Recognition of a PTS beta-glucoside transporter component by a designed minibinder

The target was the beta-glucoside-specific EIIBCA component of a bacterial phosphotransferase system (PTS), and the sequence used may represent a single domain of it.

Target sequence: MNHSELAKQLLPAIGGEANIAGLTHCATRLRFTLKDESLADEATVKAIKGVLGVARSGGQFQVIIGPEVPKAYVRR

The starting minibinder, 91 residues long: SVRALLREYKALLELLYEQGNKKAIVQASNDMKVLKEIESEERKMMLLTALIIDLMAFLAGDDGGMPDNINVSDDQMRAMYDQIVADLDAQ

A model of the two together, with the target as the first chain:
Amino acid sequence: MNHSELAKQLLPAIGGEANIAGLTHCATRLRFTLKDESLADEATVKAIKGVLGVARSGGQFQVIIGPEVPKAYVRR
Amino acid sequence: SVRALLREYKALLELLYEQGNKKAIVQASNDMKVLKEIESEERKMMLLTALIIDLMAFLAGDDGGMPDNINVSDDQMRAMYDQIVADLDAQ
Repeated sequence: MNHSELAKQLLPAIGGEANIAGLTHCATRLRFTLKDESLADEATVKAIKGVLGVARSGGQFQVIIGPEVPKAYVRR
Repeated sequence: SVRALLREYKALLELLYEQGNKKAIVQASNDMKVLKEIESEERKMMLLTALIIDLMAFLAGDDGGMPDNINVSDDQMRAMYDQIVADLDAQ
């Protein structure tokens, strides 16, 4: 998967870079802390190629991608 | 197969529950919502593979980036774990 293409599609779907208060990752998912969670279009994010699913937990908007997540981490 | 991956996931989750890993149980509880939404067997297998990798990381001592202020009692953790198992058995 091309991580740059993932970032291009993902940023608009979660309200743009300005809406990101924090970003971390684990082995398989990106974990966003968003300023306004209502700006995250879950259906659009789920439709992005390479996205296996979306979860919301502990104040995080989580995008599950699988084992290539560390390389996709840079800016989401 | 999806059934084989579900059994593997369940076994790993049991180990994490026995360790008292509240972060892993909370994450698994939310992940069950995602798994239930998927209709495609291929996508279920891909998701389950990713979730199994996450559980293995928890077993190795990685907190997975979960928030530190997990406010879940042991009784709540048990209830969450039981519900996850029921959901897995229903898949």

The site lay mainly on the target's strands and adjoining loops. It offered positive charges at R29, R31 and R56, nonpolar surface at L52, A55 and I64, and polar groups at T28, S57, Q60 and Q62, while a helical segment contributed E42 and K46. The binder met this surface with its second and third helices and the loop that followed them. All structures and binding outcomes described here came from computed models of the complex, and none was measured. Each mutant was made from the best design so far, called the incumbent.

Mutant 1. With A50->L/L51->Y/P67->L, the predicted hold on the target was looser than that of the starting design. Binder A50 had rested against target T28, binder L51 had grazed target R29, and binder P67 had lain against target G58 and Q60. The mutant could not be placed reliably. Crowding by the larger side chains on helix 3 was a plausible cause, but could not be separated from the loss of the loop proline.

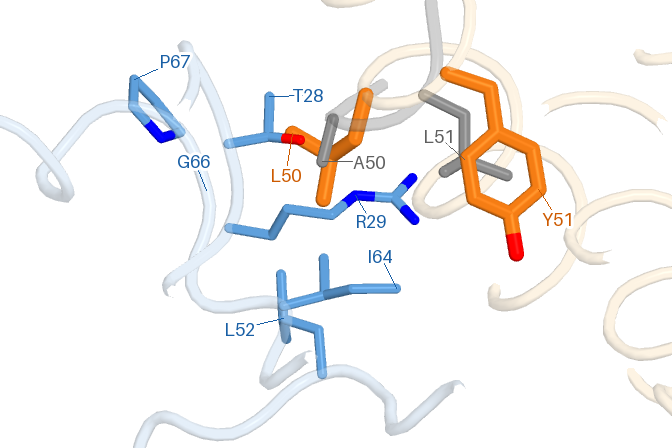
Edits A50->L/L51->Y near target T28, R29, L52 and I64, with old side chains in gray, new ones in orange and target residues in blue. In every panel, a dashed line is a polar contact in that particular model; the text goes by what most predictions agree on, which may be fewer bonds.

Mutant 2. Applied alone, A50->E was predicted to disfavor binding. Where alanine had fitted against target T28, glutamate left no trustworthy model of the complex. A spot occupied by a methyl group probably had little room for a longer side chain, or little means of compensating a buried charge.

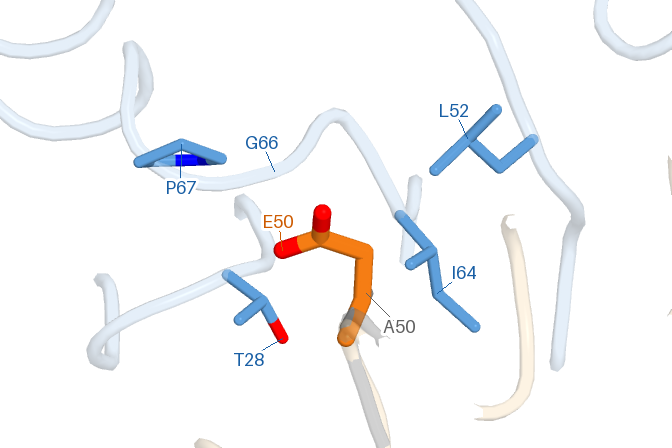
Edit A50->E with target T28, L52 and I64.

Mutant 3. For G65->Y, the computed affinity was similar to the incumbent's. The tyrosine kept this loop position's backbone hydrogen bond to target Q60 and added packing against target H25, C26 and R31, while binder G64 lost its backbone hydrogen bond to target R31. The extra surface brought no net gain in this setting, and the edit was not kept.

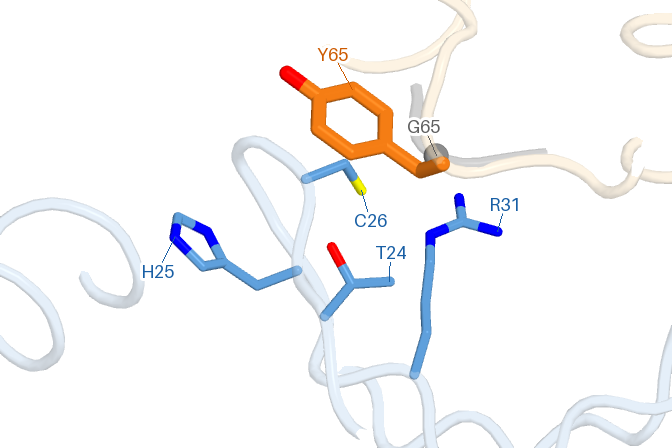
Edit G65->Y beside target T24, H25, C26 and R31.

Mutant 4. The edit N30->D was modelled as stabilizing the complex. Asparagine, on helix 2, had packed against target S57 and hydrogen-bonded to it. Aspartate did both and also lay against target R56. Elsewhere, binder Q27 gained a hydrogen bond to target Q62, and binder P67 slipped off target Q60. A negative charge probably suited this arginine-rich surface, although the aspartate formed no salt bridge. This mutant became the incumbent.

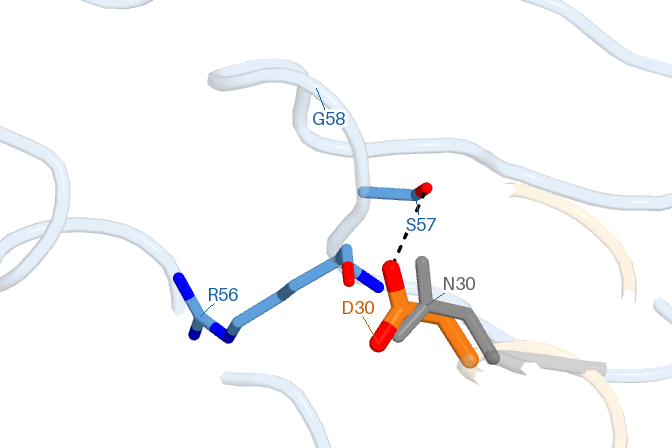
Edit N30->D with target R56, S57 and G58.

Mutant 5. With D31->E/A50->V/M66->R, the predicted hold was far looser. Binder D31 had formed a salt bridge with target R29, binder A50 had met target T28, and binder M66 had only brushed the target around R31 and S57. No dependable arrangement emerged for the mutant. A lengthened acid, a branched side chain in a small space and a positive charge near a target arginine were all possible causes.

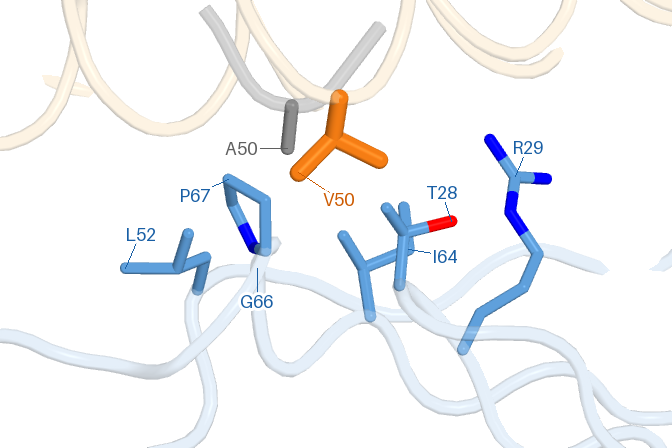
Edit A50->V near target T28, R29, L52 and I64.

Mutant 6. Applied to the incumbent, E37->Q/R43->M/L51->H was expected to disfavor binding. At binder position 37, a salt bridge to target K46 became a neutral hydrogen bond, though the like-charge approach to target E42 also disappeared. Binder R43 had hydrogen-bonded to the backbone of target K46 and V51, whereas methionine simply leaned on target L52. Binder H51 gained a hydrogen bond to target R29, which leucine had scarcely reached. The lost polar interactions may have outweighed the gains, but contacts shifted elsewhere too, and no single edit could be blamed.

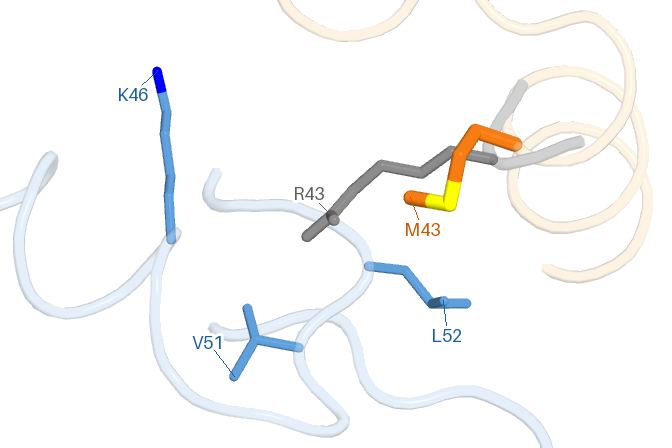
Edit R43->M with target K46, V51 and L52.

Mutant 7. For L12->K/G65->Y/M66->Y, the computed affinity was higher. Binder position 12, on helix 1, had no persistent target contact before or after. Binder Y65 lay against target T24 and retained the backbone bond to target Q60. In place of the loosely engaged methionine, binder Y66 packed against target S57 and G58, hydrogen-bonding to the serine and to the glycine backbone, while binder P67 moved from target G58 to Q60. Tyrosine's flat ring and hydroxyl seemed well matched to this patch of small residues, though this mutant alone could not apportion the credit. All three edits were carried forward.

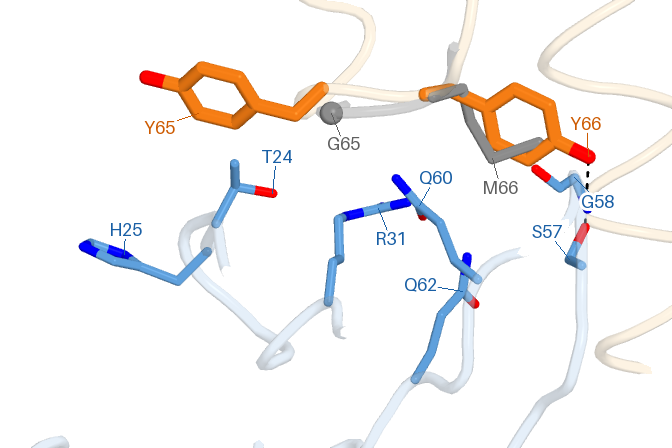
Edits G65->Y/M66->Y among target T24, R31, S57, G58 and Q60.

Mutant 8. The edit V34->Q was modelled as destabilizing. Valine, on helix 2, had covered target G53 and A55. Glutamine kept the contact with target G53, reached target K46 and hydrogen-bonded to the backbone of target V54, but left target A55. A compact nonpolar group apparently served better here, perhaps because the new bond did not repay the cost of desolvating and ordering a flexible amide.

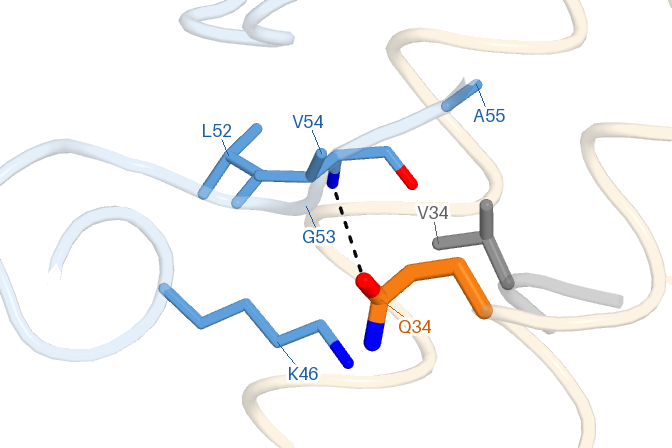
Edit V34->Q with target K46, G53, V54 and A55.

Mutant 9. With G64->D, the predicted hold was firmer. This loop glycine had made a backbone hydrogen bond to target R31, and the aspartate made no lasting contact, so the contacts did not explain the gain. A less flexible loop or longer-range attraction to the target's arginines might have contributed. The mutant became the incumbent.

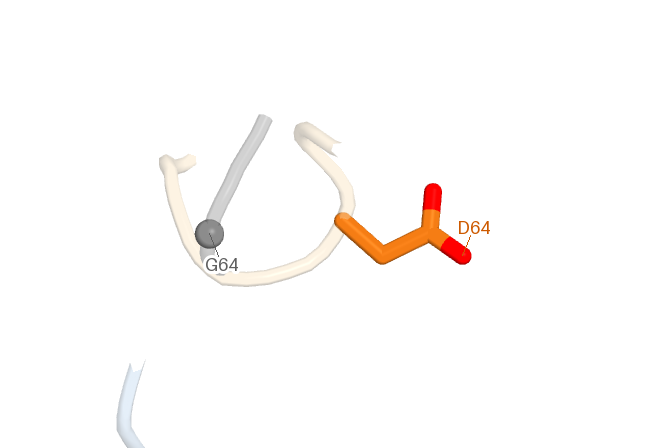
Edit G64->D, with the old binder laid onto the new pose and no target residue close enough to be drawn.

Mutant 10. Applied to the incumbent, E37->D was predicted to be neutral for binding. The shorter acid on helix 2 preserved the salt bridge to target K46 and no longer sat close to target E42. Either acid apparently sufficed, and relieving the like-charge approach brought no evident benefit. Glutamate was retained.

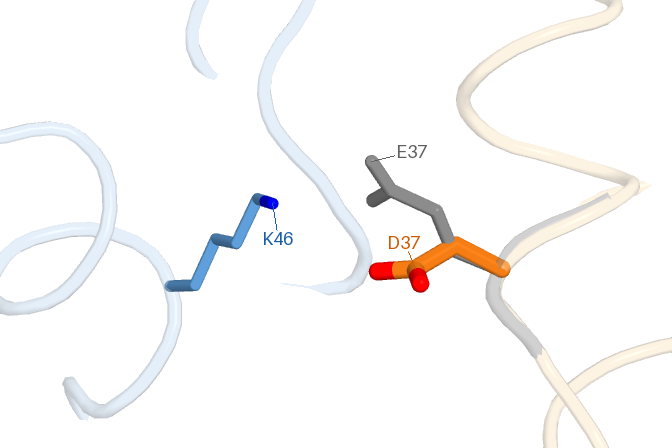
Edit E37->D beside target K46.

Mutant 11. For D31->E/R43->N/L47->R, the computed affinity was far lower. Binder D31 had paired with target R29, binder R43 had bonded to the backbone of target V51 and L52, and binder L47 had rested on target I64. The mutant's position was too uncertain to assign new contacts. Asparagine may have lacked the reach of arginine, and a charge may have been unwelcome against isoleucine, but neither effect was isolated from that of the longer acid.

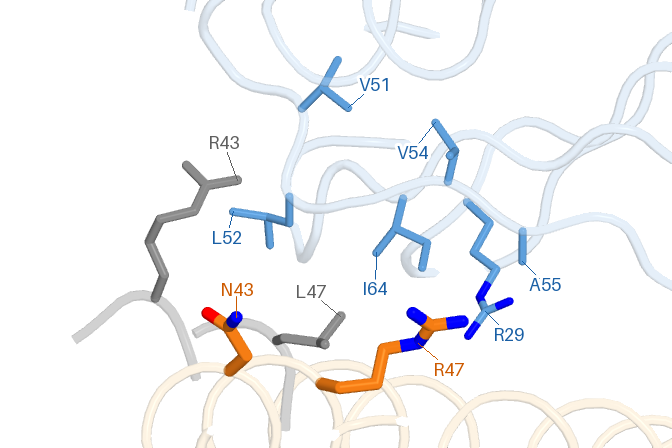
Edits R43->N/L47->R near target V51, L52 and I64.

Mutant 12. The combination Q27->I/A50->T/Y66->N was modelled as strongly destabilizing, and gave no reliable binding mode. Isoleucine could not reproduce the side-chain hydrogen bonds from binder Q27 to target R31 and Q62. Threonine added bulk where alanine had met target T28, and asparagine lacked the ring that had covered target S57 and G58. Any of these could have contributed.

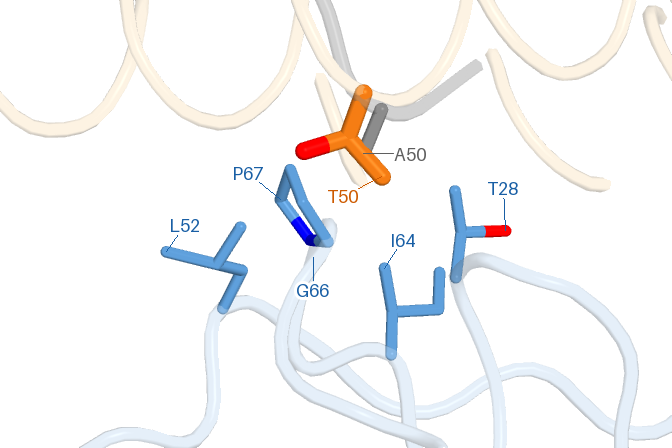
Edit A50->T with target T28, L52 and I64.

Mutant 13. With the reversion Y66->M, the predicted hold was far looser. The packing and hydrogen bonds at target S57 and G58 gave way to glancing contacts, and binder P67 shifted from target Q60 back to G58. This single edit showed how much the modelled interface depended on binder Y66, and suggested that it had supplied much of the gain in mutant 7.

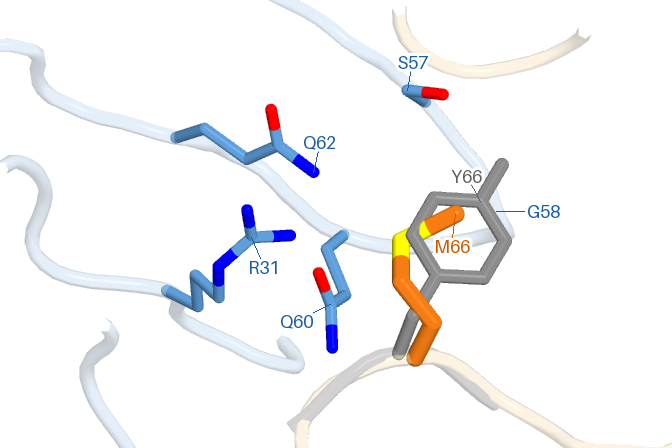
Edit Y66->M among target R31, S57, G58, Q60 and Q62.

Mutant 14. Applied to the incumbent, M46->R was expected to leave binding about the same. Both side chains, on helix 3, lay against target L52. The aliphatic stem of arginine probably stood in for methionine, with its charged end free to remain in water. Methionine was retained.

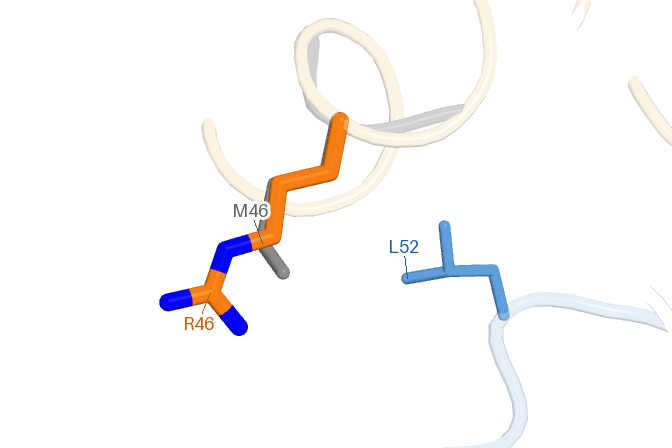
Edit M46->R beside target L52.

Mutant 15. For the reversion Y65->G, the computed affinity was lower. In the incumbent, the ring lay against target H25, C26 and R31. Glycine gave up that packing and kept only the backbone bond to target Q60, although binder D64 gained a backbone bond to target R31. Because the same tyrosine had been neutral in mutant 3, its value seemed to depend on context, possibly on its new binder neighbors D64 and Y66.

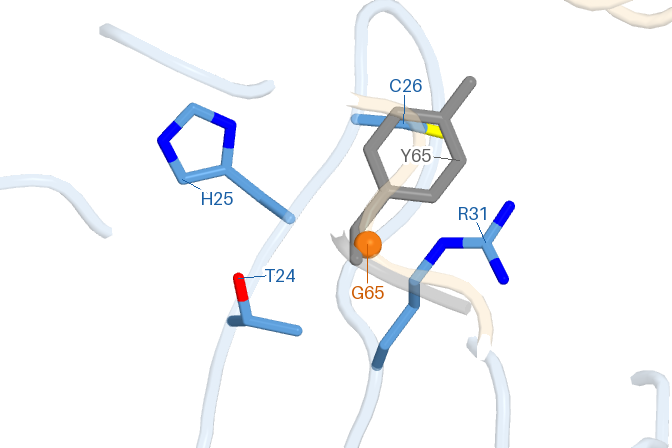
Edit Y65->G with target T24, H25, C26 and R31.

Mutant 16. The combination D30->H/D31->N/Y65->N was modelled as strongly destabilizing. It removed the acid beside target R56 and S57, the acid paired with target R29, and the ring on target H25, C26 and R31. No credible placement remained. Weaker charge complementarity and lost aromatic packing were both likely factors, in unknown proportion.

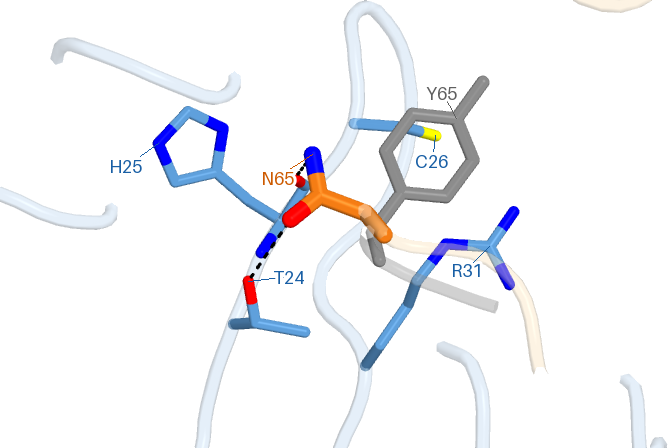
Edit Y65->N near target T24, H25, C26 and R31.

Mutant 17. With D30->N/A50->T/L51->V, the predicted hold was far looser. Binder N30 kept the hydrogen bond to target S57 but lost the packing on target R56 and S57, and binder Q27 lost its bond to target Q62. Binder T50 touched target G66 as well as T28, while valine at binder position 51, like leucine, hardly reached target R29. Undoing the gain of mutant 4 probably explained part of the loss. Threonine may also have disturbed the seating of the helices, since binder V34 came away from target G53.

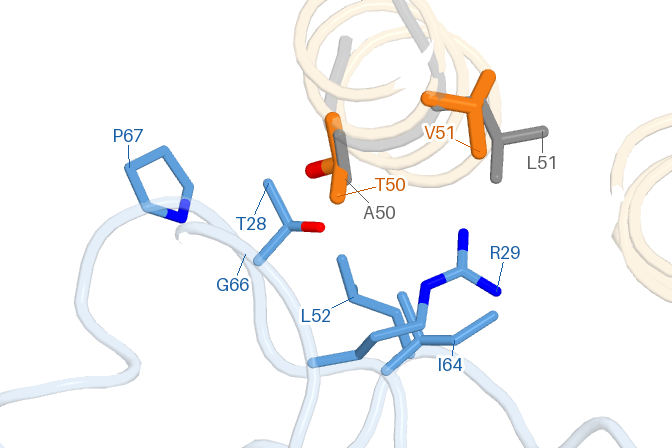
Edits A50->T/L51->V with target T28, R29, I64 and G66.

Mutant 18. Applied to the incumbent, Q27->E was predicted neither to favor nor to disfavor binding. Glutamate, on helix 2, kept the packing on target R29 and the hydrogen bond to target Q62. It also formed salt bridges with target R29 and R31, the latter replacing a hydrogen bond. The cost of desolvating a carboxylate may have cancelled the added attraction, and glutamine was retained.

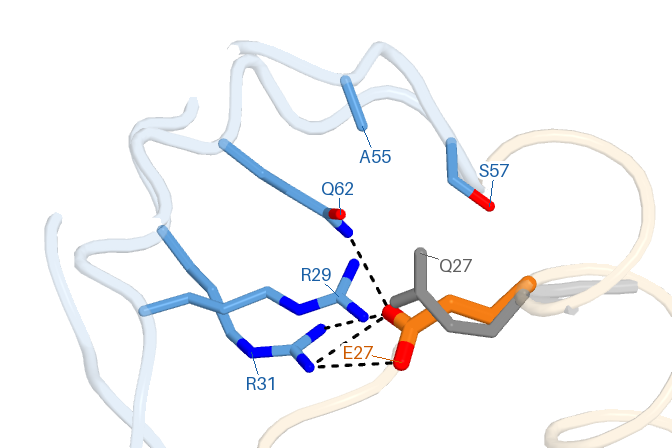
Edit Q27->E among target R29, R31 and Q62.

The best design was mutant 9, which carried L12->K/N30->D/G64->D/G65->Y/M66->Y relative to the start. It was predicted to bind far better than the starting design, and its interface was modelled with confidence.

Final sequence: SVRALLREYKAKLELLYEQGNKKAIVQASDDMKVLKEIESEERKMMLLTALIIDLMAFLAGDDDYYPDNINVSDDQMRAMYDQIVADLDAQ

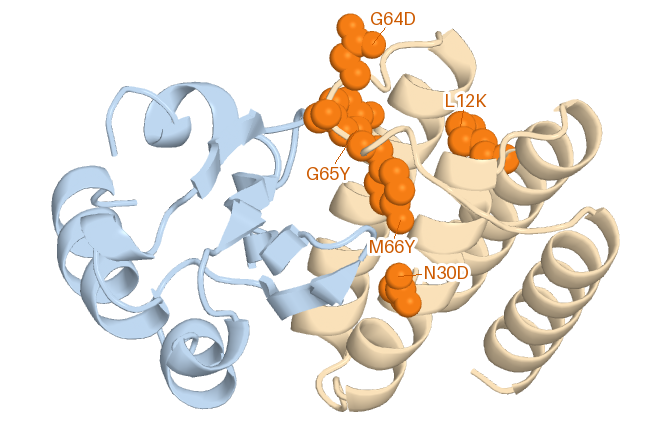
The whole final complex, with the target in pale blue, the binder in pale orange and the side chains that differ from the start as orange spheres.

In the binder's loop, the predictions favored tyrosine at position 66 most clearly, for its packing and hydrogen bonds at target S57 and G58. A second tyrosine at 65, against target H25, C26 and R31, helped in the final loop, and aspartate at 64 helped without any stable contact.

On helix 2, they favored acids facing the target's basic residues: aspartate at 30 beside target R56, and either acid at 37 for target K46. Aspartate at 31 paired with target R29, though it was never edited alone. Position 27 accepted glutamine or glutamate, and position 34 did better with compact, nonpolar valine than with glutamine.

On helix 3, the favored design kept R43 on the target's backbone, L47 on target I64 and A50 on target T28, while position 46 accepted methionine or arginine. Binder I53 and D54 also met target T28, and D54 paired with target R29, but neither was varied. The predictions argued against enlarging binder A50, since every mutant that did so fared worse, although only glutamate was tested alone. They also argued against removing either loop tyrosine, and against assuming that an added hydrogen bond or salt bridge would by itself strengthen binding.